Side-chain replacements in an antibody against a LigA subunit domain protein

The target is a bacterial extradiol ring-cleavage dioxygenase LigAB LigA subunit domain-containing protein.

Target sequence: MSKLTDFLKQLGEDAALLEAYKKDPEGVMRQHGLSEDEIQAIMSGDKAKLKALGGEEQYQSLVVIYNGNDA

Starting Fv, with heavy chain (HC) and light chain (LC) each numbered sequentially: VH: QVQLVQSGAEVKKPGASVKVSCKASGYTSKFRLIHWVRQAPGQGLEWMGYILPYIGVIKYNEKFKGKATMTSDTSASTAYMELSSLRSDDTAVYYCAREGLEDSGFLYWGQGTTVTVSS VL: DIVMTQSPSTLSASVGDRVTITCKASQSIDNFLAWYQQKPGKAPKLLISDATKLQSGVPSRFSGSGSGTEFTLTISSLQPDDFATYFCQQDVRLPETFGQGTKLEIK

Folding the sequences together gives this model.
């Protein structure tokens, strides 16, 4: 179980955490153990940086969640 | 490996609604986006939006806000798109699609659902 | 929105010809460009990702080039199976957008 998988599960299960992530994505990511390199790649949304970190699908999901929800 | 199977063709009258389904099977990840793409007869492809089913995050192309409503049922590995207040210019083939693992573009496509709106 | 403009809109060619289709983005999309082939009644098929990366099972006569704003799909020796409409797509900025398509017909 990766740290990223556990974090995404929590975001899907905890509406308050999801809202906290939208408001302070860097802070919430740091609290959940993401590295500064991961946080900066996610915050930039730079596909090349995300691929360089290993191209985990979870990184793109974190970018998508941060970019907002039209629901 | 990944297969996207869509619901069958629909014929509707103006003003009705339609709900198209897209069931994912094979080796799938719950953290991948499902995209919706439309193609009017003889026309190009238009990106309608995506849904991240496990989390419930949705983005619409502004052009389709109010027309399309995307939902999902994660336990059934199925995404849905409902089109409301149908007009004749909503006649199109509607595709669901998913990205591959690392690269740009949609590697996996549903077979398409033809929606015909006629009086 | 990033506008993707393909040229030509229709291309007539003979079996064995080398054909080139161009896709132009209204602003830089780096290399985040995909090419698709679509035959009548079928879903699009991904041919090329990241501007140049040939997808598994796609014949080697297909190739892609370009970066930034101008991209090219080349078929080195046209085969009968290559009759189709071809689309480019950018997926780096929302809304994702496709070129209007290029219909490739046999002369």
């Amino acid at each position: 179980m990766s740290k990223l998988t556990d974090f995404l599960k929590q975001l899907g299960e905890d509406a308050a955490l999801l809202e906290a992530y939208k408001k302070d994505p860097e802070g919430v990511m740091r609290q959940h153990g993401l590295s500064e390199d991961e946080i900066q790649a996610i915050m930039s949304g730079d596909k090349a940086k995300l691929k360089a970190l290993g191209g985990e699908e979870q990184y793109q999901s974190l970018v998508v969640i941060y970019n907002g929800n039209d629901a | 490996q990944v297969q996207l199977v869509q619901s069958g063709a629909e014929v509707k009258k103006p003003g009705a609604s339609v709900k198209v389904s897209c069931k994912a099977s094979g080796y799938t990840s719950k953290f991948r986006l499902i995209h919706w793409v439309r193609q009017a007869p003889g026309q190009g492809l238009e990106w309608m939006g995506y849904i991240l089913p496990y989390i419930g995050v949705i983005k619409y192309n502004e052009k389709f806000k109010g027309k399309a409503t995307m939902t999902s049922d994660t336990s059934a590995s199925t995404a849905y798109m409902e089109l409301s207040s149908l007009r004749s210019d909503d006649t199109a083939v509607y595709y669901c699609a998913r990205e591959g693992l690392e690269d740009s573009g949609f590697l996996y496509w549903g077979q398409g659902t033809t929606v015909t709106v006629s009086s | 929105d990033i506008v993707m403009t393909q040229s030509p809109s229709t291309l007539s060619a003979s079996v064995g010809d080398r054909v080139t289709i161009t896709c132009k983005a209204s602003q830089s999309i780096d290399n985040f460009l995909a090419w698709y082939q679509q035959k009548p009644g079928k879903a699009p098929k991904l041919l090329i990702s990241d501007a140049t990366k040939l997808q598994s099972g796609v014949p080697s006569r297909f190739s892609g080039s370009g970066s930034g704003t101008e991209f090219t799909l080349t078929i080195s020796s046209l085969q009968p199976d290559d009759f189709a409409t071809y689309f480019c797509q950018q997926d780096v900025r929302l809304p994702e957008t496709f070129g209007q398509g290029t219909k490739l017909e046999i002369k």

Every structure and binding effect described here is a computed prediction, not a measurement.

Design 1. HC Tyr50Ile with HC Gly56Tyr makes for a worse predicted binder than the start, which remains the current lead. HC Tyr50 rests against target Val64, and HC Gly56 grazes target Asn69 and Ala71. The variant cannot be placed reliably, so neither replacement can be singled out.

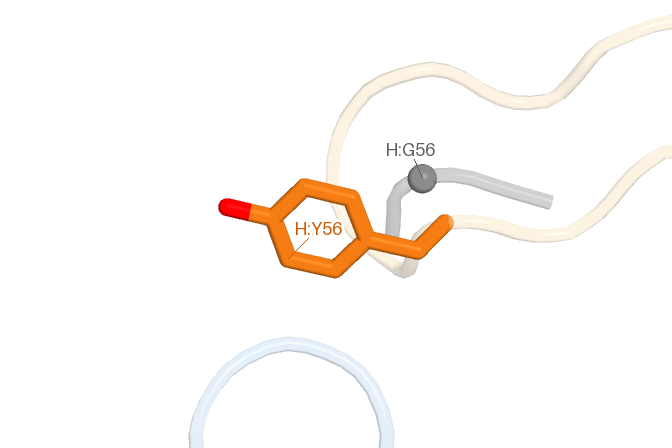
HC Gly56Tyr, old side chain gray and new orange; target residues, blue in close-ups, are too distant to appear here. Throughout, dashed lines are the polar contacts of just the one model drawn; the discussion ignores those that don't recur across predictions.

Design 2. With HC Leu52Ile, predicted binding comes out far weaker than for the current lead. The leucine lies against target Ser61 and Ile65, on one face of a helix. No dependable complex emerges with isoleucine, whose branch nearer the backbone may fit that face poorly.

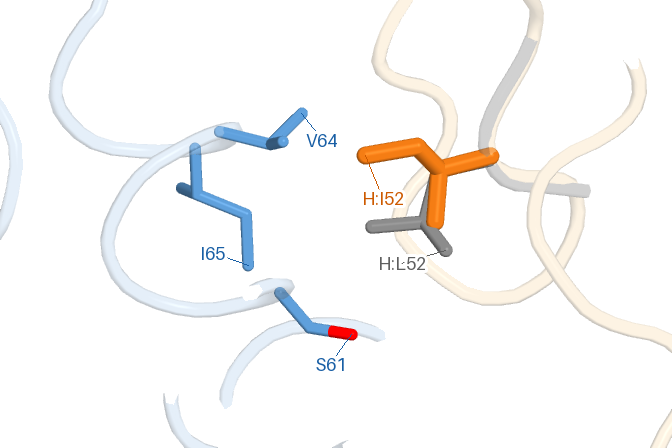
HC Leu52Ile, laid onto the earlier pose, with target Ser61, Val64 and Ile65.

Design 3. HC Ile58Thr appears to improve modelled binding and is carried forward. Threonine keeps the backbone hydrogen bonds to target Asn69 and Asp70 but gives up packing against target Ala71. Elsewhere, HC Ile55 gains contact with target Gly12, and HC Lys59 loses its bond to target Asn67. A small polar residue may suit this largely polar target loop.

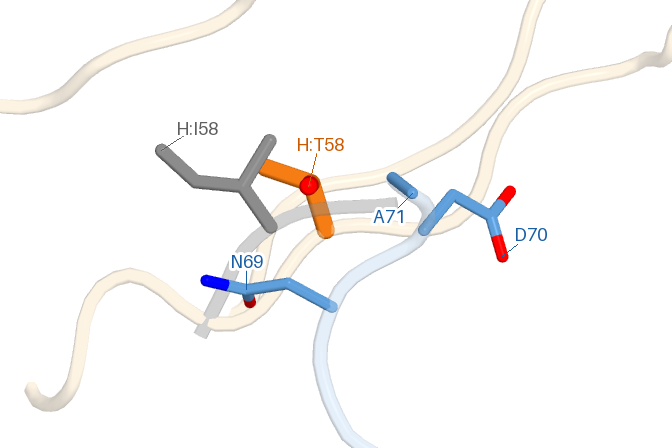
HC Ile58Thr with target Asn69, Asp70 and Ala71.

Design 4. The binder bearing HC Phe31Asp and HC Gly56Leu is predicted to fall far short of the current lead. HC Phe31 contacts target Leu8 and Glu57, while HC Gly56 skims target Asn69. The variant has no trustworthy pose. Aspartate might repel the glutamate, or leucine might strain a loop that needs glycine.

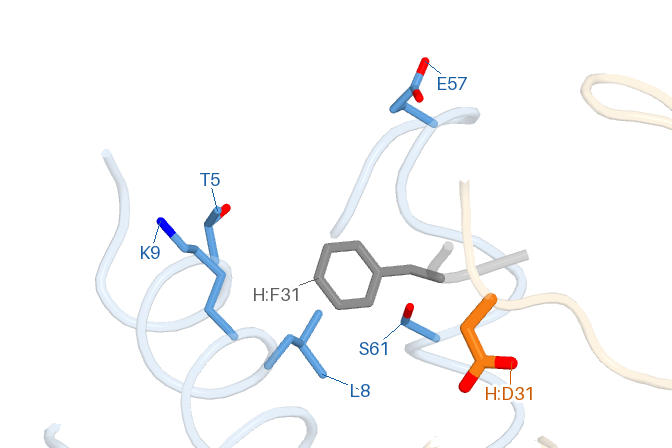
HC Phe31Asp with target Leu8, Lys9, Glu57 and Ser61.

Design 5. HC Phe31Arg with HC Leu101Glu makes for a better predicted binder, which becomes the current lead. Arginine lies against target Lys9 instead of Leu8 and Glu57, keeping the backbone bond to target Ser61. HC position 101, previously without steady contact, now puts a like charge near target Glu57. Hydrogen bonds from HC Ser29 to target Glu57 and HC Thr58 to target Asp70 disappear. These contacts do not explain the gain.

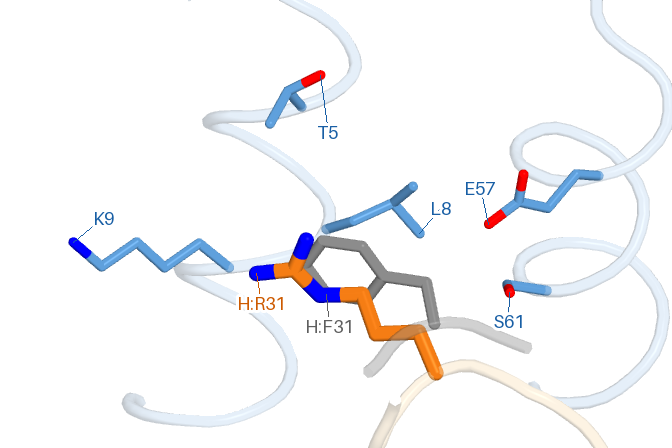
HC Phe31Arg with target Leu8, Lys9, Glu57 and Ser61.

Design 6. With HC Arg31Lys and LC Phe32Leu, computed binding comes out far weaker than for the current lead. HC position 31 moves from target Lys9 to Leu8. LC Leu32 still meets target Lys47 and Ala48 but misses Lys51, which the ring reached. Either change could be responsible, and a new salt bridge from HC Glu99 to target Lys47 does not compensate.

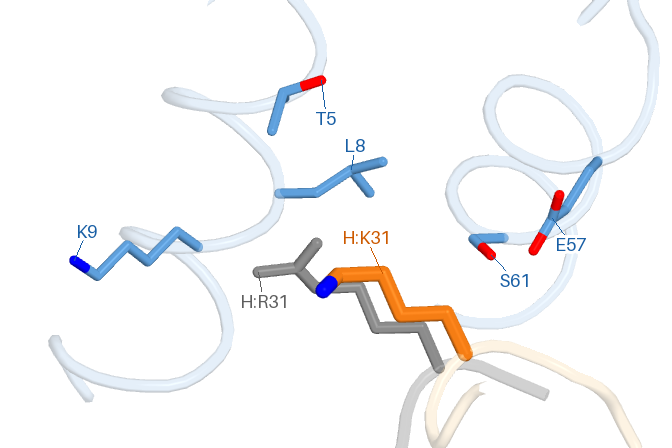
HC Arg31Lys with target Leu8, Lys9 and Ser61.

Design 7. HC Tyr50Met with HC Glu99Tyr appears to improve modelled binding greatly, and both enter the current lead. Methionine loosens the contact with target Val64. HC Tyr99 hydrogen-bonds to target Lys47, which the glutamate only brushed. New hydrogen bonds also join HC Leu33, Gly56 and Thr58 to target Glu57, Ala71 and Asn69, respectively, while some contacts with target Ser61, Val64 and Gly68 lapse. The gain may reflect this wider resettling.

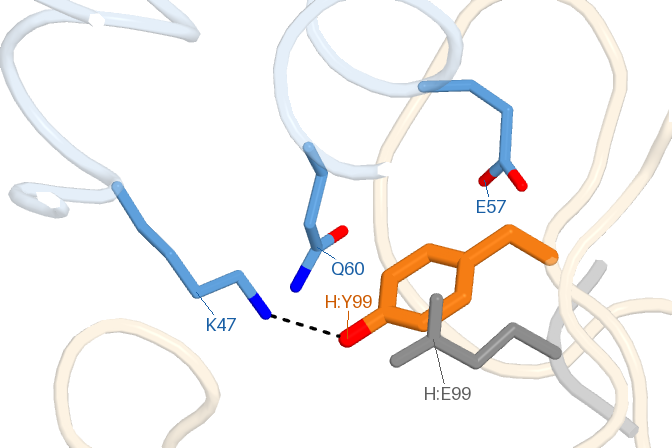
HC Glu99Tyr with target Lys47, Glu57 and Gln60.

Design 8. The binder bearing HC Gly56Ile and HC Thr58His is predicted to underperform the current lead severely. The original residues hydrogen-bond to the backbone of target Ala71 and Asn69, respectively. Larger side chains may obstruct such a close approach, though the variant's placement is too uncertain to confirm it.

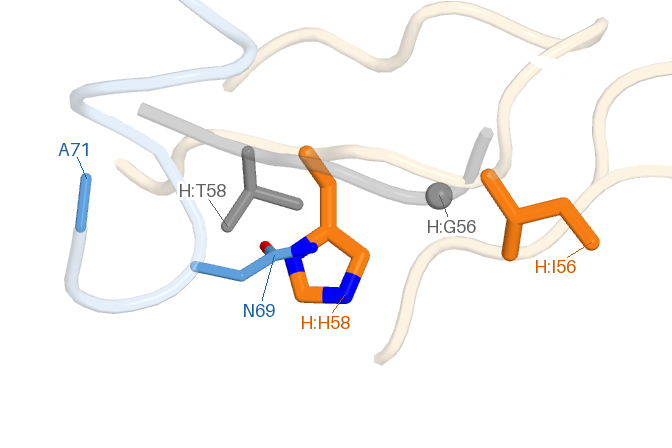
HC Thr58His and HC Gly56Ile with target Asn69 and Ala71.

Design 9. HC Arg31Ser with HC Val57Leu makes for a far worse predicted binder. In the current lead, the arginine meets target Lys9, and the valine nestles against target Val64 and Ile65. No reliable complex results; serine may be too short, or leucine too long.

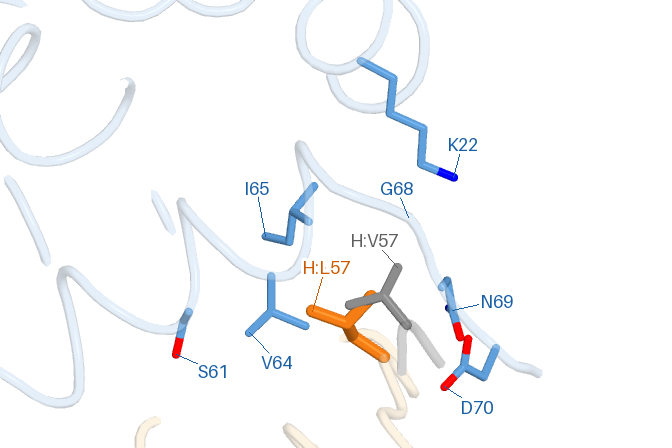
HC Val57Leu with target Lys22, Val64 and Ile65.

Design 10. With HC Lys30Pro and HC Val57Leu, predicted binding comes out far weaker than for the current lead. Neither residue at HC position 30 touches the target steadily. The binder shifts, and HC position 57 leaves target Val64 and Ile65 for Leu18, Tyr21 and Lys22. The backbone bonds from HC Leu33 and Gly56 break. Leucine may not fit valine's site, although proline could also distort its own loop.

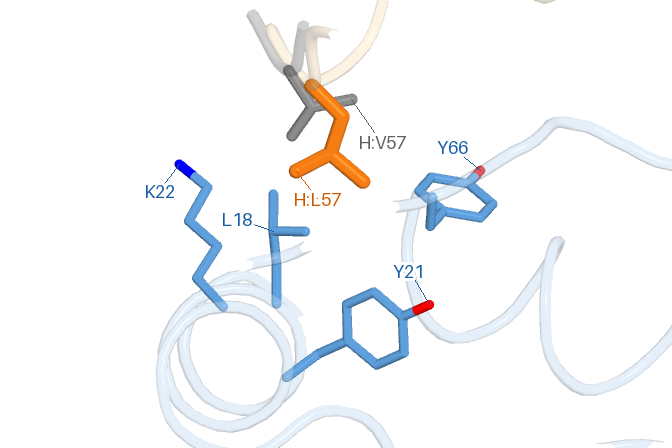
HC Val57Leu, the old binder laid onto the new pose, with target Leu18, Tyr21 and Lys22.

Design 11. HC Tyr99Glu appears to impair modelled binding sharply. It removes the side chain that bonds to target Lys47 and leaves no convincing pose. This single reversal isolates the tyrosine: with HC Met50 present, it matters greatly, even though glutamate offers the lysine an opposite charge.

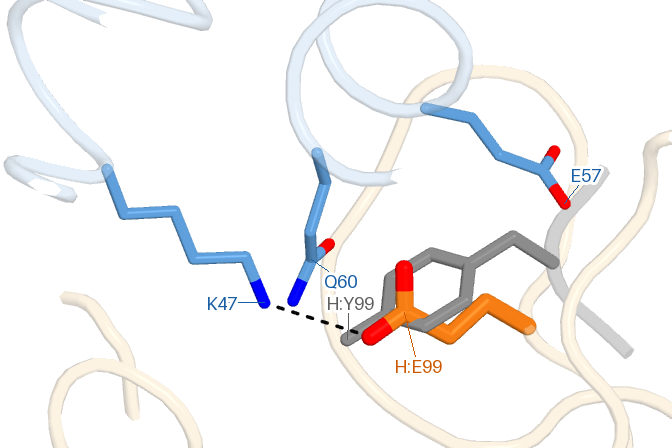
HC Tyr99Glu with target Lys47, Glu57 and Gln60.

Design 12. The binder bearing HC Leu52Asn and HC Tyr99Leu is expected to trail the current lead by a wide margin. Asparagine puts a polar amide where leucine met target Ser61 and Ile65, and the HC Leu99 side chain cannot hydrogen-bond to target Lys47. Both are plausible costs, but the new contacts are unresolved.

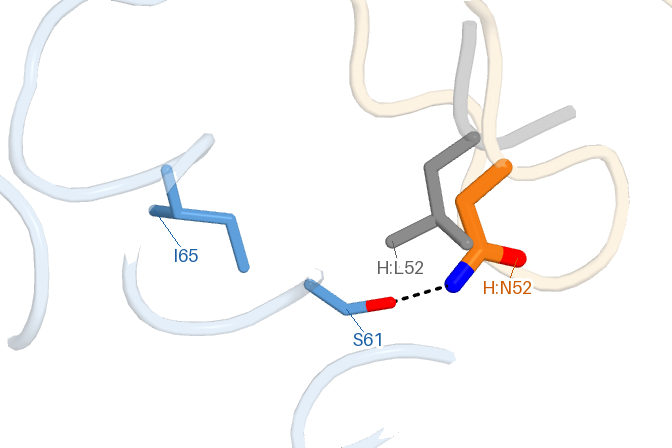
HC Leu52Asn with target Ser61 and Ile65.

Design 13. HC Thr58Met with LC Asp91Gln makes for a worse predicted binder than the current lead. Both positions keep their backbone bonds. However, methionine loses threonine's side-chain bond to target Asn69 and its contact with target Ala71, while neutral glutamine loses the salt bridge to target Lys51. Either loss may outweigh new contacts made by HC Lys59 and Tyr60.

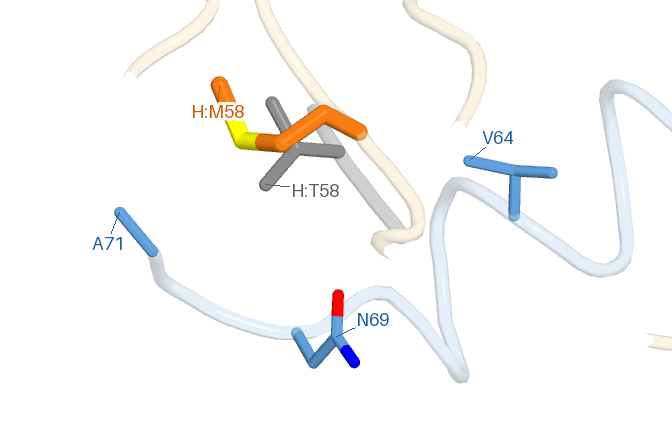
HC Thr58Met with target Val64, Asn69 and Ala71.

Design 14. With HC Asp103Arg, computed binding comes out weaker than for the current lead. Aspartate only just reaches target Glu56, so a positive charge might look attractive, but arginine finds no steady partner. The contacts leave the decline unexplained.

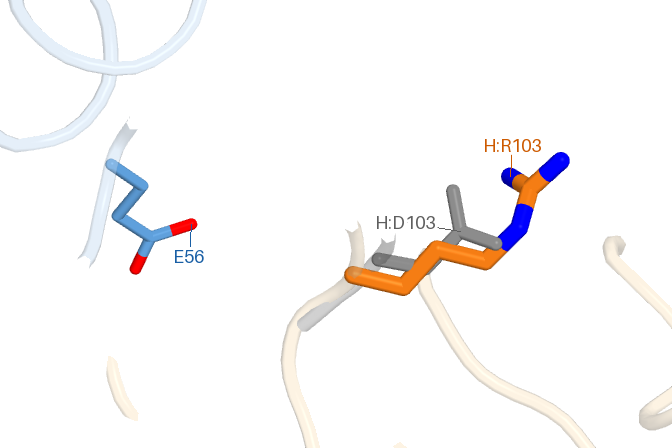
HC Asp103Arg with target Glu56.

Design 15. HC Leu33Gln appears to impair modelled binding severely. Glutamine trades leucine's packing against target Gln60 and Val64 for contact with target Glu57 and a hydrogen bond to target Ser61. The binder shifts, breaking bonds from HC Tyr54 and Gly56. A new polar bond seems a poor exchange for nonpolar fit against this helix.

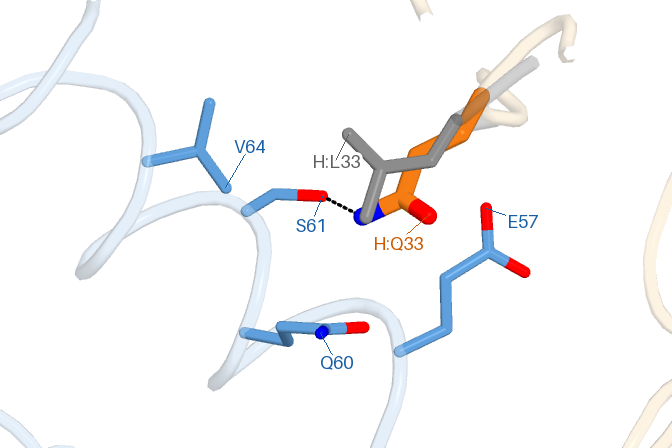
HC Leu33Gln with target Glu57, Gln60, Ser61 and Val64.

Design 16. The binder bearing HC Val57Leu and HC Tyr99Glu is predicted to perform far below the current lead. Leucine keeps target Ile65 but exchanges Val64 for Lys22, and glutamate forms a salt bridge to target Lys47 in place of tyrosine's hydrogen bond. HC Leu33 and Tyr54 lose their hydrogen bonds, suggesting that charge pairing cannot rescue a disturbed fit.

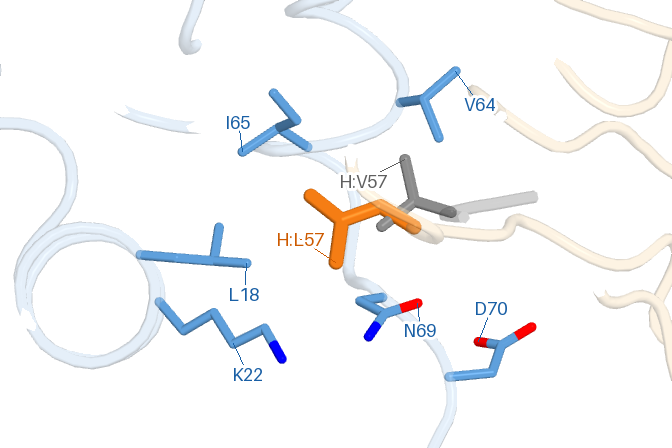
HC Val57Leu with target Lys22, Val64 and Ile65.

Design 17. HC Lys59His makes for a far worse predicted binder. In the current lead, the lysine has only glancing contact with target Asn67, and the variant cannot be positioned with confidence. So slight a contact does not account for so large a drop.

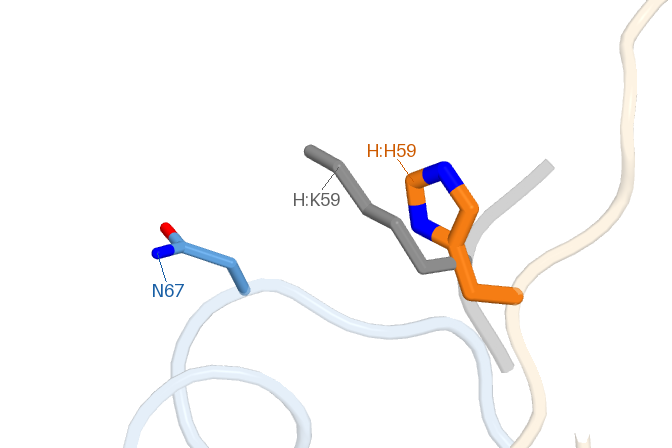
HC Lys59His with target Asn67.

Design 18. With HC Tyr54Phe and HC Gly56Ser, predicted binding comes out far weaker than for the current lead. Phenylalanine still covers target Leu8 and Gly12 but lacks the hydroxyl that bonds to the backbone of that leucine. Serine loses glycine's backbone bond to target Ala71. Either missing bond could contribute.

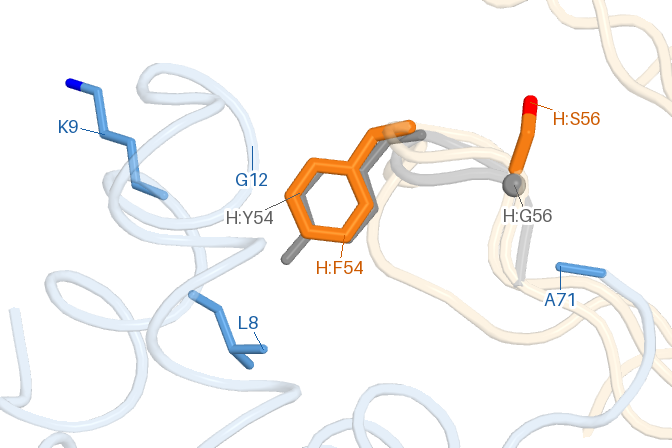
HC Tyr54Phe and HC Gly56Ser with target Leu8, Gly12 and Ala71.

Design 7 ranks best overall, with predicted binding far better than the start's. It carries HC Phe31Arg, Tyr50Met, Ile58Thr, Glu99Tyr and Leu101Glu, and an unchanged LC.

Its sequence: VH: QVQLVQSGAEVKKPGASVKVSCKASGYTSKRRLIHWVRQAPGQGLEWMGMILPYIGVTKYNEKFKGKATMTSDTSASTAYMELSSLRSDDTAVYYCARYGEEDSGFLYWGQGTTVTVSS VL: DIVMTQSPSTLSASVGDRVTITCKASQSIDNFLAWYQQKPGKAPKLLISDATKLQSGVPSRFSGSGSGTEFTLTISSLQPDDFATYFCQQDVRLPETFGQGTKLEIK

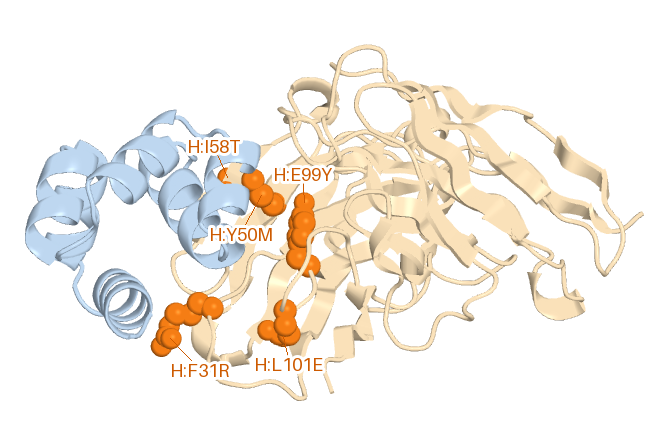
The final complex, target pale blue and binder pale orange, with side chains that differ from the start as orange spheres.

Against this target, the predictions favor closely fitting aliphatic side chains on the helix bearing target Val64 and Ile65: HC Leu33, Leu52 and, on evidence from paired replacements, Val57. Beside the target's terminal loop they favor small residues, HC Gly56 and Thr58, that hydrogen-bond to its backbone. Tyrosine is favored at HC 99, bonding to target Lys47, and probably at HC 54, bonding to target Leu8. HC Arg31 against target Lys9, and LC Phe32 and Asp91 against target Lys51, also look worth keeping, though none is tested alone.

The predictions argue against bulk at HC 56 to 58, polar residues in place of the helix-facing leucines, and assuming that a conservative replacement is harmless. They also favor retaining HC Lys59 and Asp103, despite how little either touches the target.